Engineer: How does an antibody grip a patch that mixes greasy side chains, charges and polar backbone, when any polar group it buries must give up its water? That is the problem on small ribosomal subunit protein uS10 from Rickettsia typhi.

The target sequence is: MKNKIKIRLKSFDHRSLDQATKEIVSAVKRTFATINGPIPLPRKIERFTVNRSPHVHKKSREQFEIRKHKRLLVIDDPNPAVVDALSKVDLAAGVDVVIELENGE

The starting antibody Fv is: VH: QVQLQESGPGLVKPSETLSLTCTVSGFDPAKSKVHWVRQAPGKGLEWLGVILNETIRLYNTPFTSRLTISVDTSKNQFSLKLSSVTAADTAVYYCARDDKIEGWHWGQGTLVTVSS VL: EIVLTQSPDFQSVTPKEKVTITCRASQSVGTGLHWYQQKPDQSPKLLIKHATTLNSGIPSRFSGSGSGTDFTLTINSLEAEDAATYYCQQDNLPLVTFGQGTKLEIK

Analyst: Every structure and binding outcome here is a computer prediction, with nothing measured. Binder residues carry HC or LC, for heavy or light chain, and unprefixed residues are the target's. Numbering runs sequentially along each chain, without an antibody scheme. Each round is compared with the template, the best design so far.

Engineer: What happens with N to Q at position 53 of the HC?

Analyst: HC N53, in CDR-H2, hydrogen bonds to the target backbone at L86, S87 and V89. The swap is predicted to be harmful. Glutamine only grazes S87, V89 and D90, and nearby binder residues lose contacts with V83, S87 and L91. In this template, the extra carbon seems to put the amide out of register.

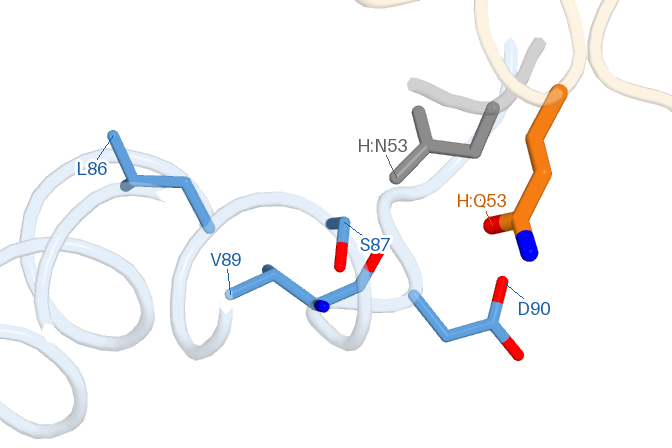
HC N to Q at position 53, with the old side chain gray, the new one orange, and target L86, S87, V89 and D90 blue. Dashes in these pictures mark polar contacts in a single prediction; only those that persist from model to model count as bonds in the text.

Engineer: And R to F at HC position 57?

Analyst: HC R57, also in CDR-H2, forms a salt bridge with D96 and pairs its backbone with V97 and I99 on a target strand. Predicted affinity falls sharply. No reliable binding arrangement emerges, so the lost charge pairing is a plausible cause that contacts cannot confirm.

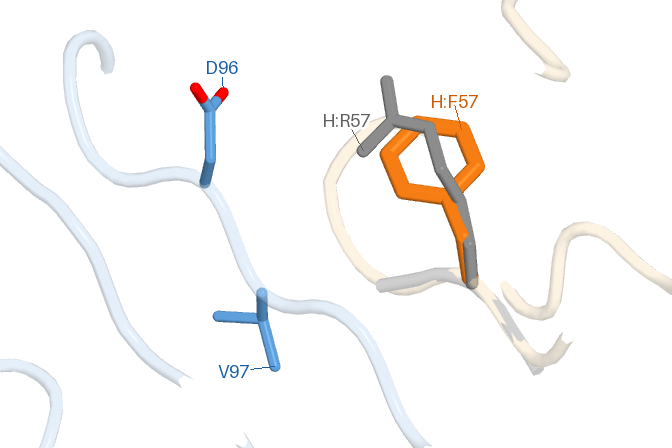
HC R to F at position 57, with target D96 and V97.

Engineer: What about N to K at HC position 53?

Analyst: This replaces the amide that bonds to the backbone of L86, S87 and V89, and it is predicted to destabilize the complex. Lysine keeps the S87 bond and gains a salt bridge with D90, but the same neighboring contacts disappear as with glutamine. The new charge pair apparently cannot repay the disturbed fit.

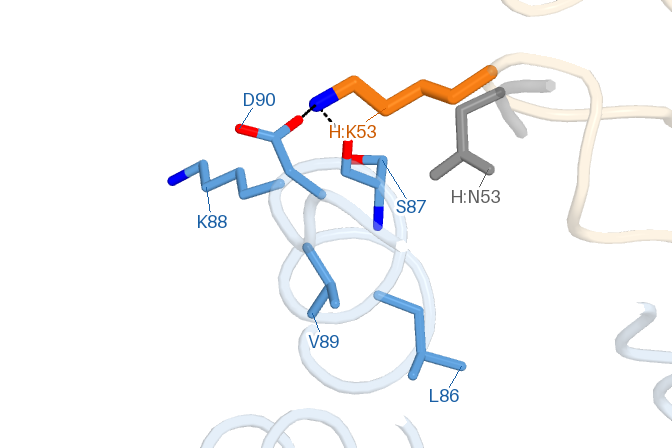
HC N to K at position 53, with target L86 through D90.

Engineer: How does L to Q at HC position 52 fare?

Analyst: HC L52 in CDR-H2 rests against V83, L86 and S87 on a target helix. The swap is predicted to be very harmful. There is no dependable structure to inspect, but a polar amide probably suits this largely greasy surface poorly.

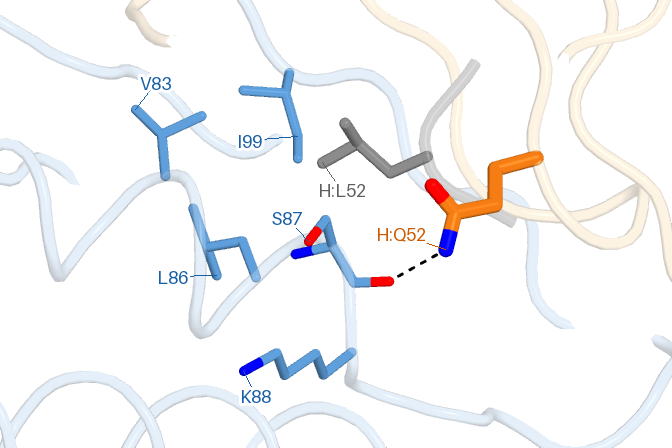
HC L to Q at position 52, near target V83, L86 and S87.

Engineer: Suppose the swap is L to Y at HC position 58.

Analyst: HC L58 in CDR-H2 lies against I99 and L101 on the strand. Predicted affinity falls. Tyrosine keeps those contacts and adds E100, while LC L93 gains V83, LC P94 loses P78 and HC K33 loses S87. That suggests the bulky ring shifts how the antibody sits.

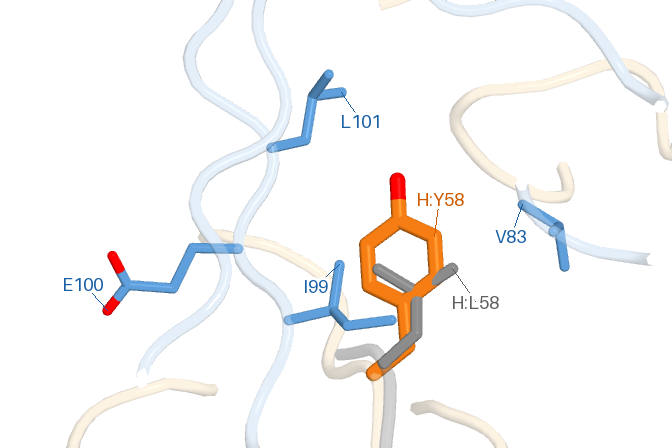
HC L to Y at position 58, with target V83, I99, E100 and L101.

Engineer: And L to M at that same position?

Analyst: Starting again from the leucine against I99 and L101, this is predicted to be helpful, so HC M58 enters the template. Methionine touches just I99, and HC K33 loses S87, so the contacts do not explain the gain. A flexible, unbranched chain may simply settle with less strain.

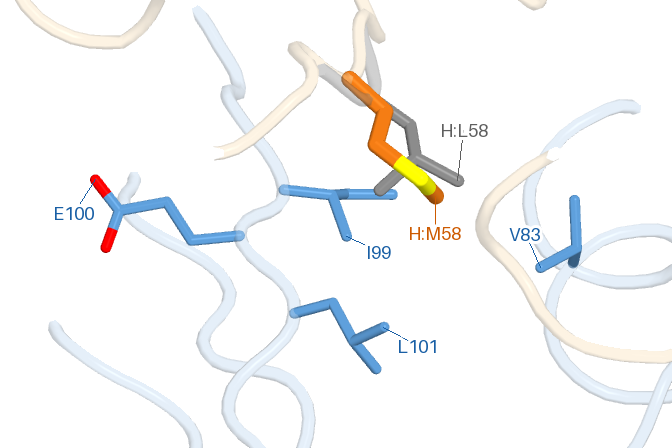
HC L to M at position 58, with target V83, I99, E100 and L101.

Engineer: What about two HC swaps together, N to M at position 53 and R to Y at position 57?

Analyst: In this template, HC N53 bonds to the backbone of L86 and S87, while HC R57 holds D96 and pairs with V97 and I99. The combination is predicted to destabilize the complex severely, leaving no trustworthy placement. Losing both the amide and the charge may be responsible, but the blame cannot be divided.

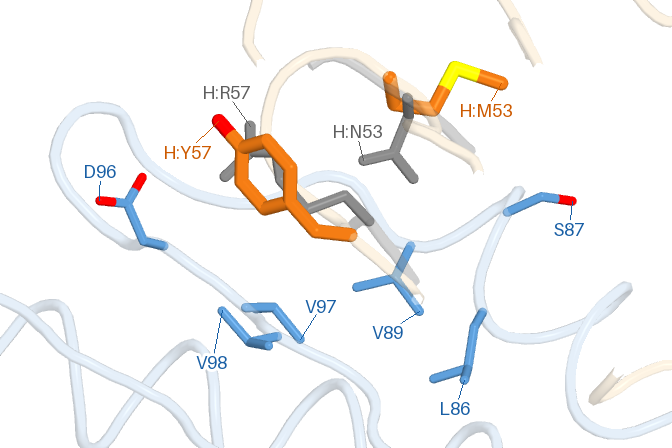
HC N to M at position 53 and R to Y at position 57, near target L86, S87, D96 and V97.

Engineer: What does R to H at HC position 57 do on its own?

Analyst: Arginine supplies the D96 salt bridge alongside its backbone pairing, and with the swap predicted affinity falls. Histidine preserves the pairing with V97 and I99 and adds a hydrogen bond to the V97 backbone, but the salt bridge is gone. Being shorter and mostly neutral, it is probably a poor partner for aspartate.

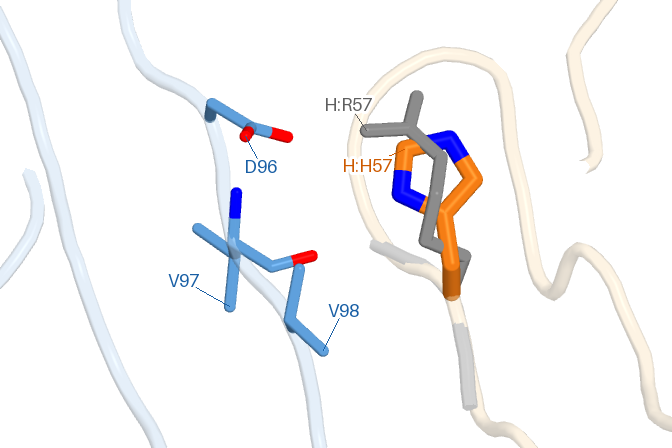
HC R to H at position 57, with target D96, V97 and V98.

Engineer: How about I to F at HC position 56?

Analyst: HC I56 in CDR-H2 nestles among L86, L91, V97 and I99, a hydrophobic pocket between helix and strand. The swap is predicted to be strongly harmful. Phenylalanine keeps those partners and also reaches I24 and V89, and further contacts appear elsewhere, so contacts alone do not explain the drop. The rigid ring may crowd the pocket.

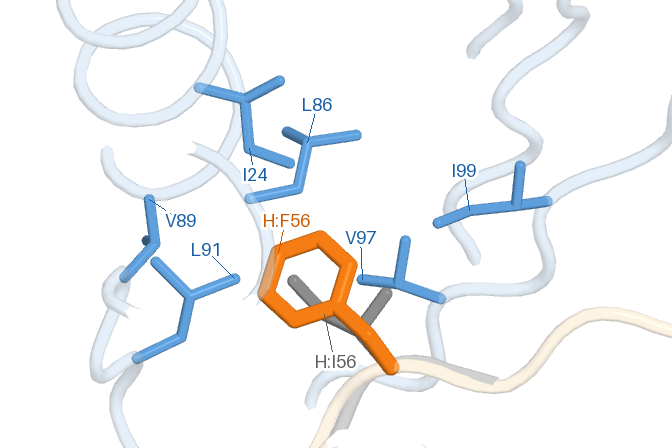
HC I to F at position 56, among target I24, L86, V89, L91, V97 and I99.

Engineer: And L to H at HC position 52?

Analyst: The leucine here leans on V83 and S87. Predicted affinity falls steeply. Histidine retains only S87, and HC I56 loses L91, although LC L93 picks up V83. A polar ring likely covers the helix less well and unsettles the neighboring pocket.

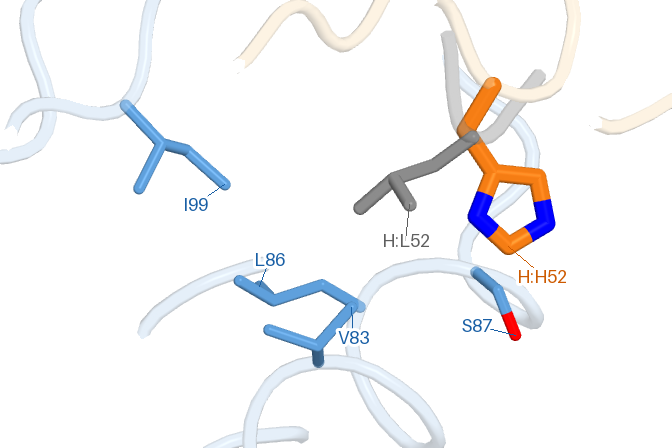
HC L to H at position 52, with target V83, L86, S87 and I99.

Engineer: What comes of T to Q at HC position 55?

Analyst: HC T55 in CDR-H2 touches L91 and pairs its backbone with V97. The swap is predicted to stabilize the complex, and HC Q55 joins the template. Glutamine keeps those interactions and adds hydrogen bonds to the backbone of A92 and V95. Its reach into that target loop seems to outweigh HC I56 losing L86 and HC K100 approaching the similarly charged K88.

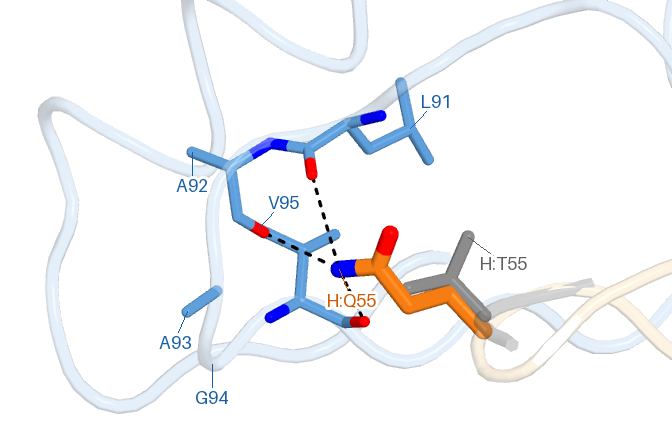
HC T to Q at position 55, with target L91 through V95.

Engineer: On this template, what does N to Q at HC position 53 do?

Analyst: The asparagine now bonds only to the backbone of S87. Predicted affinity rises, and HC Q53 is carried forward. Glutamine bonds to the backbone of L86 and V89, and HC I56 regains L86. The same swap is predicted to be harmful in the starting design, which lacks HC M58 and HC Q55. Those changes presumably seat the loop so that the longer amide fits, which shows why a swap must be judged with its neighbors.

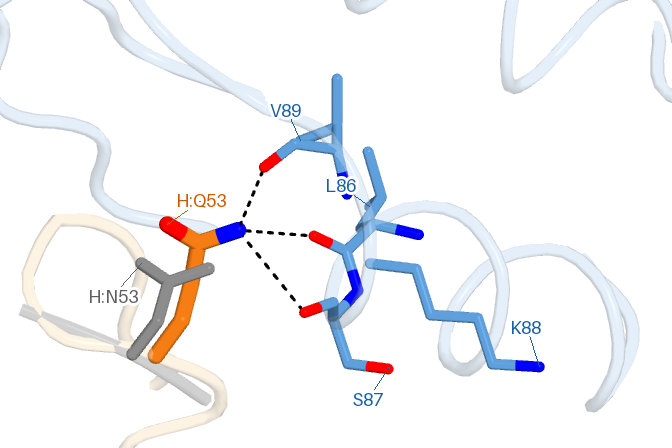
HC N to Q at position 53, with target L86, S87, K88 and V89.

Engineer: What about Q to M at HC position 55?

Analyst: HC Q55 touches L91, pairs with V97 and bonds to the backbone of A92 and V95. Replacing it is predicted to be very harmful. Methionine keeps the V97 pairing and lies against L91, A92 and A93, but the side-chain hydrogen bonds vanish. Since the two residues are similar in length, the amide is probably what matters.

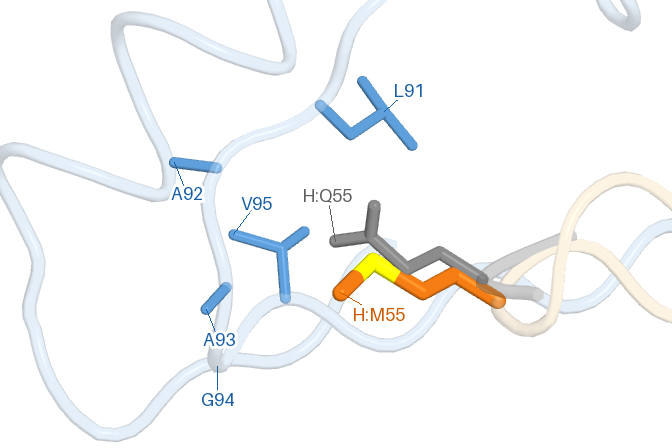
HC Q to M at position 55, with target L91 through V95.

Engineer: And L to Y at position 93 of the LC?

Analyst: LC L93, in CDR-L3, only brushes N3 and P78. The swap is predicted to be harmless, with no clear gain, so the template keeps leucine. Tyrosine settles against P80, while HC I56 loses L86. This position seems peripheral enough to accept a larger residue.

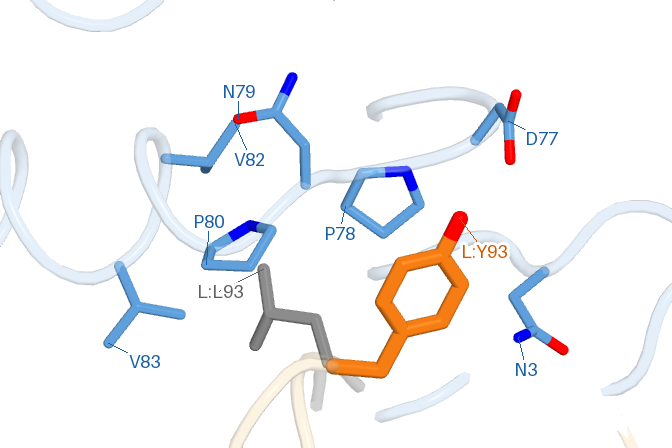
LC L to Y at position 93, near target N3, P78, N79 and P80.

Engineer: How about I to M at HC position 56 together with L to P at LC position 95?

Analyst: HC I56 sits among L86, L91, V97 and I99, and LC L95 in CDR-L3 touches L101. The pair is predicted to be helpful, and both enter the template. Each new residue keeps its predecessor's partners. HC W47 and HC M58 gain L101, and HC Y59 pairs its backbone with I99, though LC Q27 loses a hydrogen bond to N3. The antibody may lie more snugly along the strand, but neither swap can be credited alone.

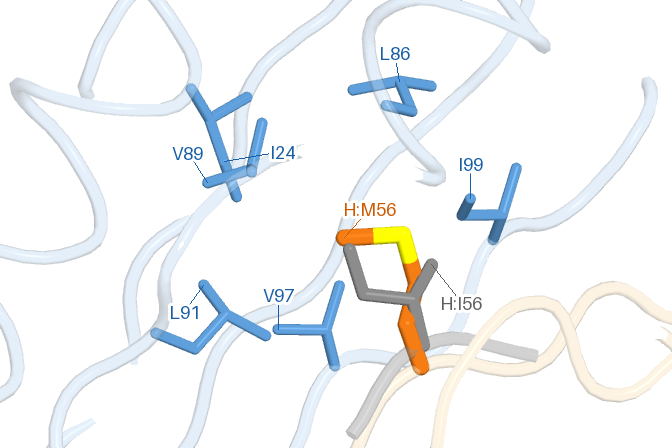
HC I to M at position 56, among target I24, L86, V89, L91, V97 and I99.

Engineer: What happens with L to F at HC position 52?

Analyst: The leucine still covers V83 and S87, and the swap is predicted to destabilize the complex. Phenylalanine keeps S87 and trades V83 for I99. HC M56 gains V89 but loses L86 and I99, and HC Q53 loses its bond to L86. The ring is suitably greasy but appears to displace its neighbors.

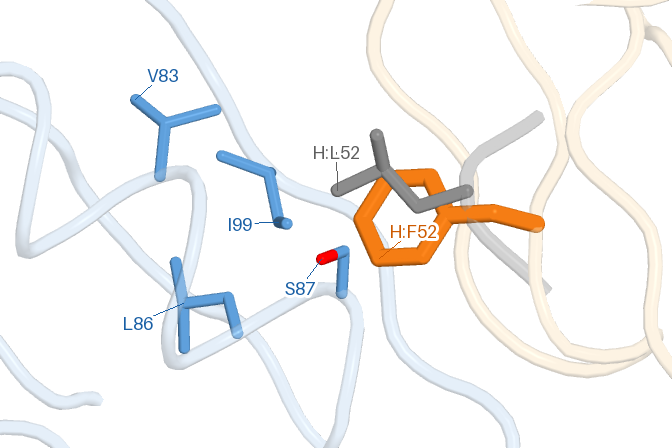
HC L to F at position 52, with target V83, L86, S87 and I99.

Engineer: Which design comes out best overall?

Analyst: It is the template carrying HC Q53, HC Q55, HC M56, HC M58 and LC P95. Its predicted binding is far better than the start's, and its interface is modelled with confidence.

Its sequence is: VH: QVQLQESGPGLVKPSETLSLTCTVSGFDPAKSKVHWVRQAPGKGLEWLGVILQEQMRMYNTPFTSRLTISVDTSKNQFSLKLSSVTAADTAVYYCARDDKIEGWHWGQGTLVTVSS VL: EIVLTQSPDFQSVTPKEKVTITCRASQSVGTGLHWYQQKPDQSPKLLIKHATTLNSGIPSRFSGSGSGTDFTLTINSLEAEDAATYYCQQDNLPPVTFGQGTKLEIK

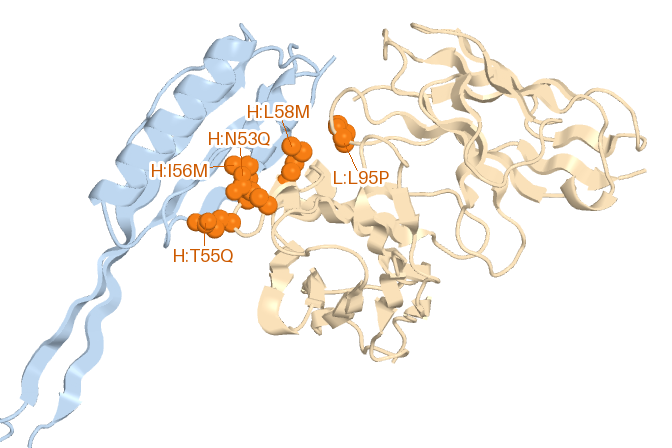
The whole final complex, with the target pale blue, the binder pale orange and the side chains that differ from the start as orange spheres.

Engineer: So what does this target want from a binder?

Analyst: The predictions favor a CDR-H2 that pairs its backbone with the strand at V97 and I99, with arginine at HC position 57 to meet D96. They favor amides facing exposed backbone: glutamine at HC position 55 for A92 and V95, and at HC position 53 an amide for L86 to V89, its best length depending on the surrounding residues.

For the greasy surfaces they favor nonaromatic, hydrophobic side chains: leucine at HC position 52 against the helix, methionine at HC position 58 over I99, and methionine at HC position 56 in the pocket, the last supported only alongside LC P95 next to L101. They disfavor rings at HC positions 52, 56 and 58, polar residues at HC position 52, and giving up the HC Q55 amide or the HC R57 charge, even when the replacement touches more of the target.